Interviewer: The target is osmotically inducible protein OsmC from Synechococcus: MSTVITCRYLGDLETEARHEGSATRLRTDAPLDNNGKARTFSPTDLLATALGTCLLTIMGITARNHGFALESCGADVVKTMSTTPPRRVESLAARVALPKGLSSHQRQLLMQAALHCPVMNSIGPGIKITMEFLNHLNDGPAEK

The starting design is a 64-residue minibinder: NEFRVTITRDFDGVPLPMVSEDASEEEIDELLKLAEFALERFKNDPEALAKVQREYDKILRRKQ

The predicted pose of the binder on its target:
Amino acid sequence: MSTVITCRYLGDLETEARHEGSATRLRTDAPLDNNGKARTFSPTDLLATALGTCLLTIMGITARNHGFALESCGADVVKTMSTTPPRRVESLAARVALPKGLSSHQRQLLMQAALHCPVMNSIGPGIKITMEFLNHLNDGPAEK
Amino acid sequence: NEFRVTITRDFDGVPLPMVSEDASEEEIDELLKLAEFALERFKNDPEALAKVQREYDKILRRKQ
């Protein structure tokens, strides 16, 4: 079964993509350093987003299959663009927060699952990917 | 953070558990388990296996 995504140029370096199976929509804008206004995700930001959400999804599937909860799990992804031509994503650095109440065995199941992340496995070798597993992403007041 | 484990997939496409200078004994044990998992995953890819084995040996030396 195939997934259909339709993409349309809206002008002013903005686009819209529609997930045809669900009718959900997503907007992009070019980033500030590439003639855009960064009003929302850029196309390369979506690559970073795909990594972060894929890690959480595969860990969620793993937790479900093993009968434990994955509350307060999150991932922050830092995208770094190349400084030499061609313009490309050079690295994606994911920091993944694991809940504090997990056993060592449960943490291993999640980290091993991340090694099978289909987004990571689909991204070609020209991009460096780092996955850092830790107990906290951000406890700062600014999030409230 | 008390717990920190890092996996890096460099430009060669092989994900490697990476040991830091300040890794705790628990973190080293976790990295060894991940490296053992990766050795099994890449057992039929000699080039990747060699890279994972090298990282495993580096992590193992940290237990001594």

Where do they meet?

Designer: The binder's first strand pairs with the target's strand around Ile129, Met131 and Phe133, while its first helix lies against the target's helix from Ser104 to His116. All structures and outcomes here are computed predictions, with no experiment behind them.

Interviewer: Take binder Asp12 to Glu and Pro15 to Gln. Asp12 grazes target Pro125, and Pro15 rests on target Leu115. Do these edits improve complementarity?

Designer: No, predicted binding worsens greatly, and the variant has no reliable placement. Losing proline's rigidity and nonpolar contact may matter, but the edits aren't separated. The starting design remains the baseline, our best so far.

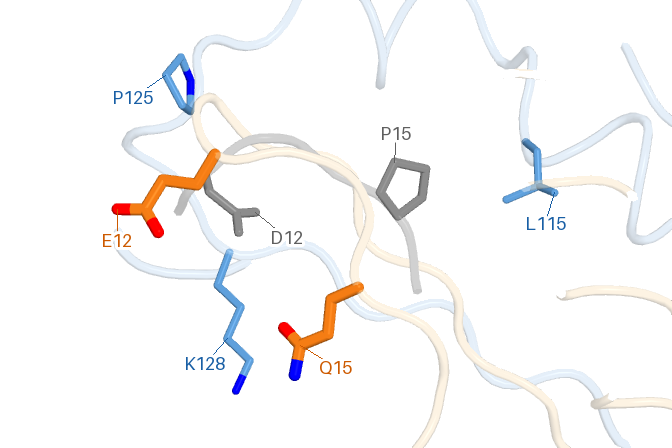
Binder Pro15 to Gln and Asp12 to Glu, overlaid on the earlier pose near target Leu115, Pro125 and Lys128, with old side chains gray, new ones orange and target residues blue. Throughout, dashed lines are the polar contacts of just the one model drawn; some don't hold up in repeat predictions, and the text doesn't count them.

Interviewer: Binder Asn1 to Trp comes with Asp10 to Gln. Asn1 brushes target Asn135, and Asp10 skims target Pro125, Ile127 and Lys128. Is the association weaker or stronger?

Designer: Weaker in the prediction, so neither is kept. Trp1 settles on target Leu134, Gln10 stays peripheral, and binder Thr8 loses target Lys128. The contacts don't reveal which edit is responsible.

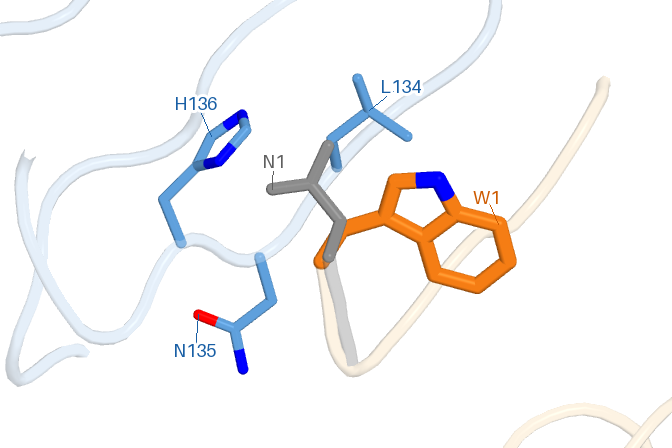
Binder Asn1 to Trp, beside target Leu134, Asn135 and His136.

Interviewer: Evaluate binder Phe3 to Leu with Ile7 to Lys. Phe3 contacts target Arg107, Met111 and Phe133; Ile7 contacts target Leu115, Met131 and Phe133. Better, worse or equivalent?

Designer: A far worse predicted binder, with no dependable pose, and it is dropped. Burying a charge among nonpolar residues is probably costly, though losing the aromatic ring could contribute.

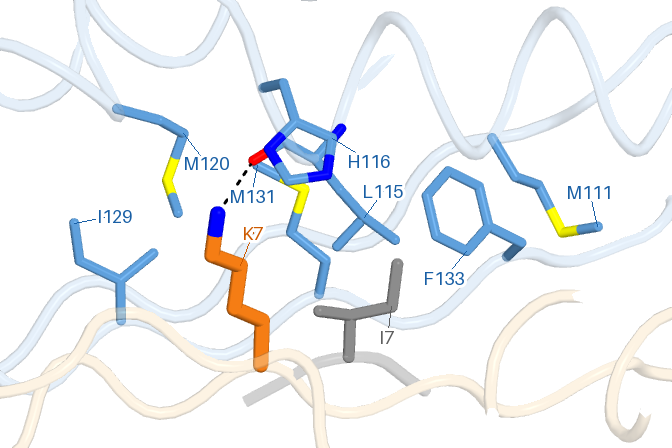
Binder Ile7 to Lys, among target Met111, Leu115, Met131, Phe133 and their neighbours.

Interviewer: Binder Arg9 hydrogen-bonds to the target backbone at Met120, Ile123, Gly124 and Ile127, and pairs with target Ile129. Does Arg9 to Leu improve the fit?

Designer: No, predicted binding is about unchanged, so Arg9 stays. Leucine keeps the backbone pairing and nestles against target Met120, Gly124 and Ile129. Nonpolar packing may compensate for the lost hydrogen bonds.

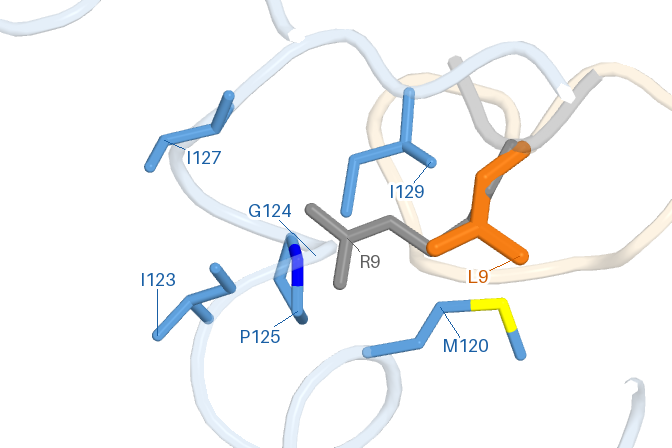
Binder Arg9 to Leu, with target Met120, Ile123, Gly124, Pro125, Ile127 and Ile129.

Interviewer: What about binder Thr8 to Val and Phe11 to Tyr? Thr8 leans on target Lys128, and Phe11 covers target Pro125 through Lys128. Does the association weaken or strengthen?

Designer: It strengthens in the model, and this becomes the baseline. Val8 makes only glancing contact. Tyr11 hydrogen-bonds to target Glu90 and gains a backbone bond with target Gly126. Its hydroxyl plausibly helps, although valine's preference for strands could too.

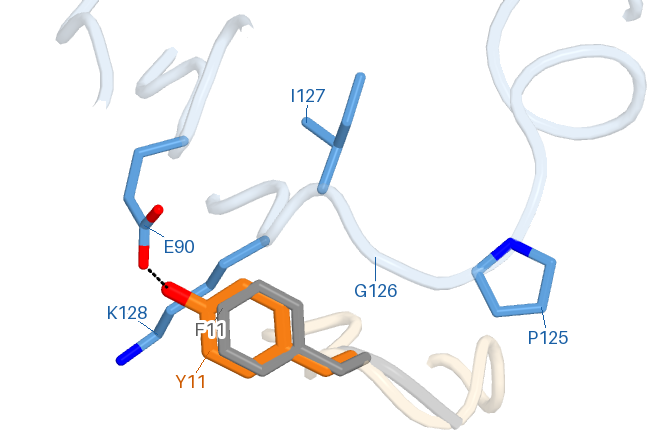
Binder Phe11 to Tyr, with target Glu90 and Pro125 through Lys128.

Interviewer: Evaluate binder Asp10 to Asn with Arg41 to Leu. Asp10 skims target Ile127 and Lys128, while Arg41 hydrogen-bonds to target Asn121 and the backbone of target Leu115.

Designer: Roughly equivalent by prediction, and the baseline holds. Asn10 remains peripheral, and Leu41 only brushes target Leu115 and His116. Arg41's hydrogen bonds seem dispensable, unless the edits offset each other.

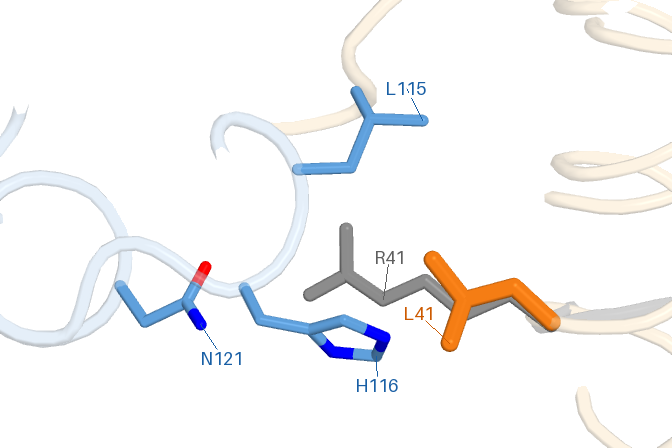
Binder Arg41 to Leu, near target Leu115, His116 and Asn121.

Interviewer: Binder Glu25 has no lasting contact with the target. Does Glu25 to Pro improve complementarity?

Designer: No, expected binding is essentially the same, and Glu25 stays. Proline makes no lasting contact either. It often disrupts helices, but is probably tolerated this near the helix's start.

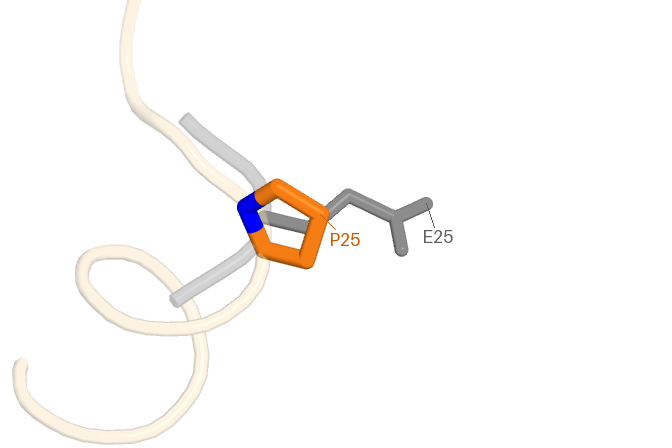
Binder Glu25 to Pro, with no target residue close enough to show.

Interviewer: Consider binder Leu34 to Met and Phe37 to Leu. Leu34 sits against target Gln108, Met111 and Gln112, and Phe37 against target Gln112, Leu115 and His116. Weaker or stronger?

Designer: Stronger, as modelled, so both enter the baseline. Their contacts narrow, with Met34 on target Met111 and Leu37 on target Gln112, while binder Glu30 gains packing against target Ser104. A flexible methionine and a smaller neighbour may let the helices settle together better.

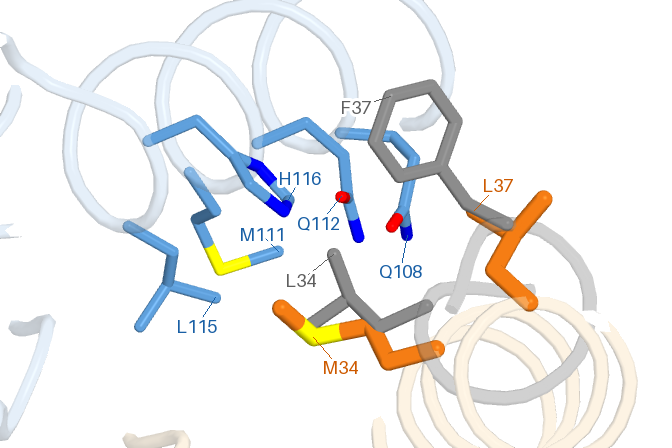
Binder Leu34 to Met and Phe37 to Leu, facing target Gln108, Met111, Gln112, Leu115 and His116.

Interviewer: How do you rate binder Val8 to Tyr with Arg9 to Asn? Val8 touches target Lys128, and Arg9 engages target Met120, Ile123 and Ile129.

Designer: Much worse in the prediction, with no trustworthy pose, so both are discarded. Asparagine may lack both arginine's reach and leucine's nonpolar surface, but the bulky Tyr8 could also be responsible.

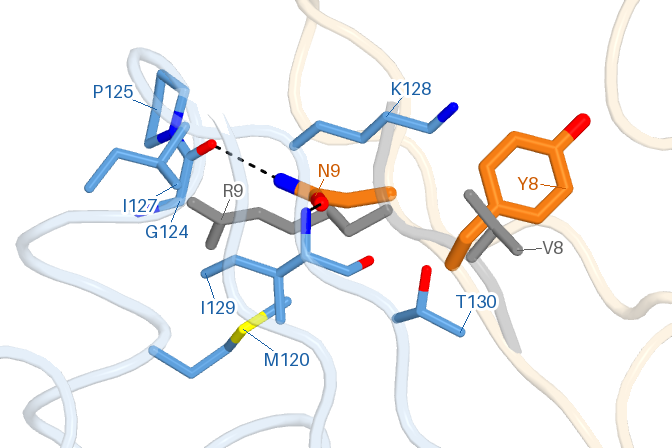
Binder Arg9 to Asn and Val8 to Tyr, near target Met120, Gly124, Pro125 and Ile127 through Thr130.

Interviewer: Binder Asp10 only grazes target Ile127. Does Asp10 to Leu improve the fit?

Designer: No, predicted binding worsens sharply, and Asp10 stays. Leu10 reaches target Lys128, while binder Tyr11 loses its packing on target Glu90. Those changes hardly explain so large a drop. A small polar residue may suit the local backbone, consistent with asparagine being tolerated.

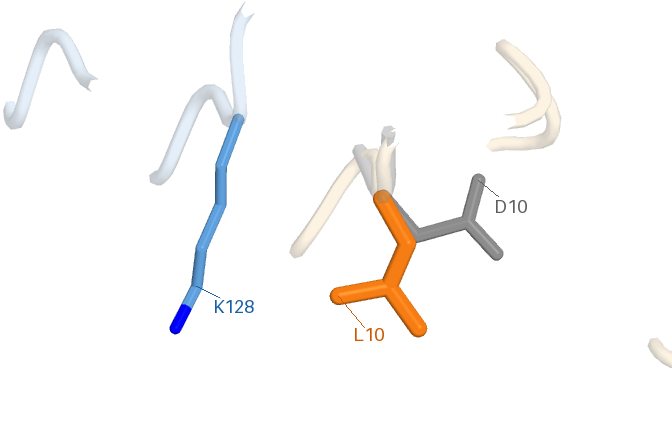
Binder Asp10 to Leu, beside target Lys128.

Interviewer: Binder Glu30 forms a salt bridge with target Arg107 and hydrogen bonds with target Ser104 and Gln108. Does Glu30 to Gly weaken or strengthen the association?

Designer: It weakens it greatly in the model, so Glu30 is retained. Glycine merely brushes target Gln108 and Met111. The likely costs are the missing polar contacts and a less stable helix.

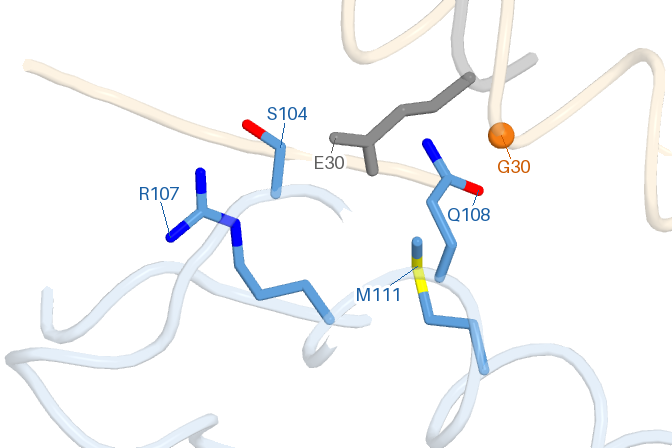
Binder Glu30 to Gly, opposite target Ser104, Arg107, Gln108 and Met111.

Interviewer: Evaluate binder Arg4 to Glu with Asp10 to Gln. Arg4 forms salt bridges with target Glu132 and Asp139; Asp10 skims target Ile127.

Designer: A much worse predicted binder, which can't be placed reliably and isn't kept. Charge reversal probably turns attraction into repulsion. However, Gln10 also appears in an earlier variant that fares worse, so it may share the blame.

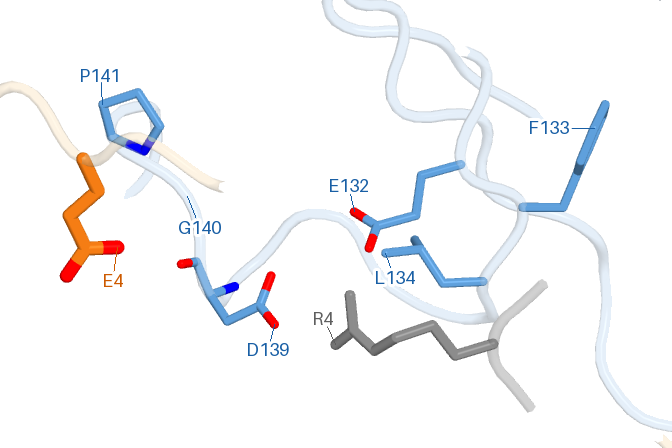
Binder Arg4 to Glu, overlaid on the earlier pose near target Glu132, Phe133, Leu134 and Asp139.

Interviewer: Binder Tyr11 hydrogen-bonds to target Glu90 and lies over target Gly126, Ile127 and Lys128. Does Tyr11 to Trp improve complementarity?

Designer: No, computed binding worsens, and Tyr11 stays. Tryptophan keeps the other contacts but loses target Glu90, which suggests that tyrosine's hydroxyl is worth more than a larger ring.

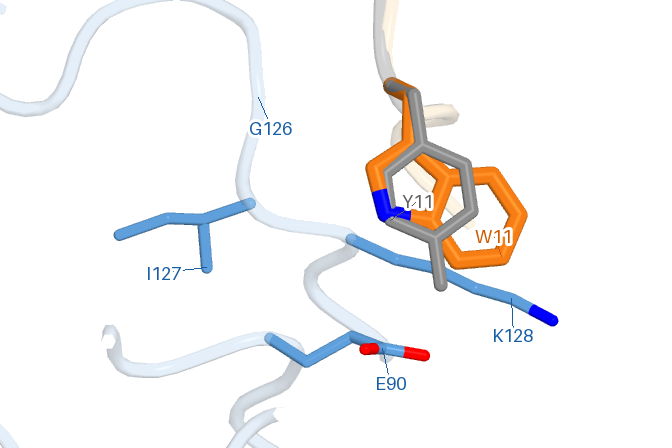
Binder Tyr11 to Trp, with target Glu90, Gly126, Ile127 and Lys128.

Interviewer: Binder Leu37 rests on target Gln112. Does Leu37 to Phe, restoring the original residue, weaken or strengthen the association?

Designer: The prediction is weaker, so Leu37 remains. The ring regains target Leu115 and His116, but binder Ile7 loses target Leu115, and binder Val8 and Arg9 lose packing too. The extra bulk may shift the strand. This isolates a benefit of Leu37, at least alongside Met34.

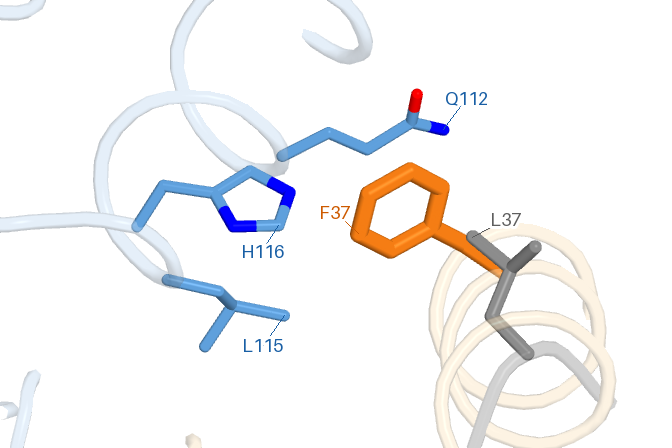
Binder Leu37 to Phe, against target Gln112, Leu115 and His116.

Interviewer: Binder Ile7 contacts target Leu115 and pairs with the backbone of target Met131. Is Ile7 to Tyr better, worse or equivalent?

Designer: Far worse by prediction, and the baseline stands. Tyrosine keeps both contacts, yet binder Met34 loses target Met111 and binder Glu30 loses its packing on target Ser104. The large, polar-tipped ring may wedge the helices apart.

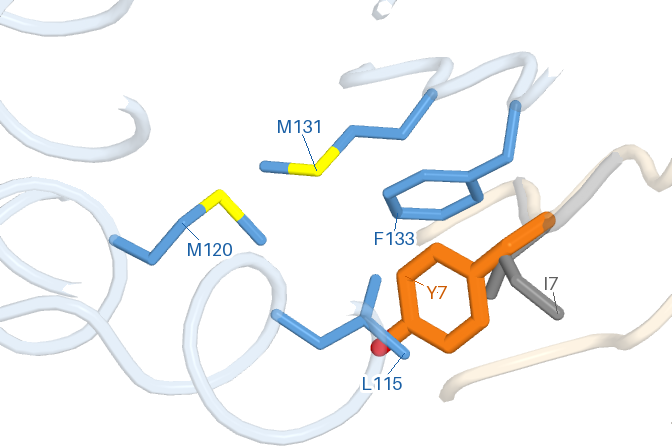
Binder Ile7 to Tyr, among target Leu115, Met120, Met131 and Phe133.

Interviewer: Binder Phe3 lies against target Arg107, Met111 and Phe133, with a backbone bond to target Asn135. Does Phe3 to Tyr improve the fit?

Designer: Yes, predicted binding improves, and the edit is kept. Tyr3 retains target Arg107 and Phe133 and picks up Leu134, giving up Met111 and the Asn135 bond. No hydrogen bond from the hydroxyl appears, so the contacts leave the gain largely unexplained.

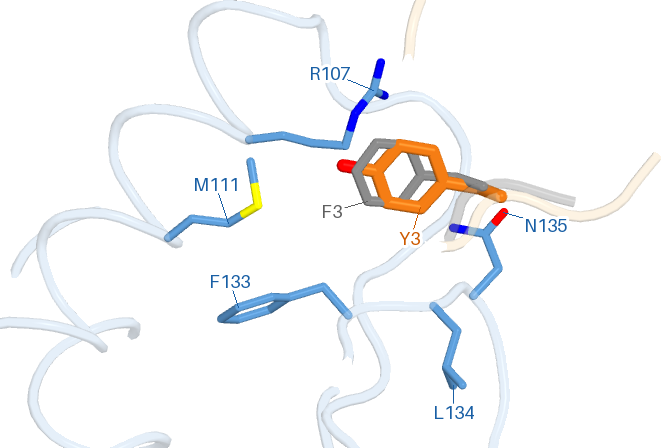
Binder Phe3 to Tyr, with target Arg107, Met111, Phe133, Leu134 and Asn135.

Interviewer: Which design is best overall?

Designer: The one carrying Tyr3, Val8, Tyr11, Met34 and Leu37. It is predicted to bind far better than the start, with a confidently modelled interface: NEYRVTIVRDYDGVPLPMVSEDASEEEIDELLKMAELALERFKNDPEALAKVQREYDKILRRKQ

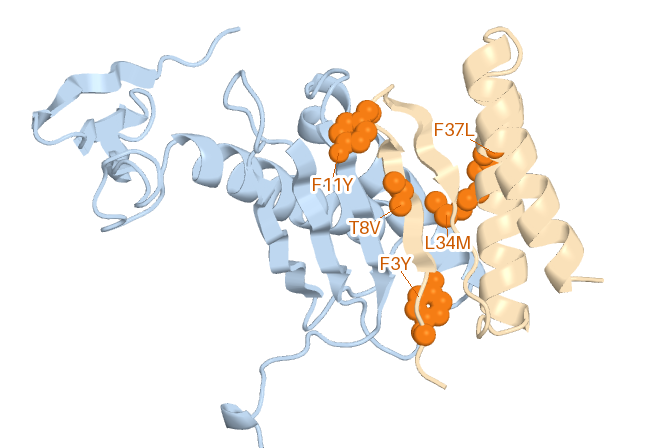
The final complex, with the target pale blue, the binder pale orange and side chains that differ from the start as orange spheres.

Interviewer: What does this target want from a binder?

Designer: The predictions favor a strand whose positions 5, 7 and 9 pair with target Phe133, Met131 and Ile129. Binder position 7 suits a compact nonpolar side chain, and position 9 takes arginine or leucine. Tyrosines are favored on either side, at 3 against target Arg107 and Phe133, and at 11 reaching target Glu90.

On the binder's helix, they favor glutamate at 30 facing target Arg107, and leucine at 37 alongside methionine at 34. They argue against tyrosine at 7, leucine at 10, tryptophan at 11, glycine at 30 and phenylalanine at 37. More tentatively, since those edits come paired with others, they favor keeping the binder's Pro15, keeping its Arg4 opposite target Glu132, and avoiding a charge at position 7.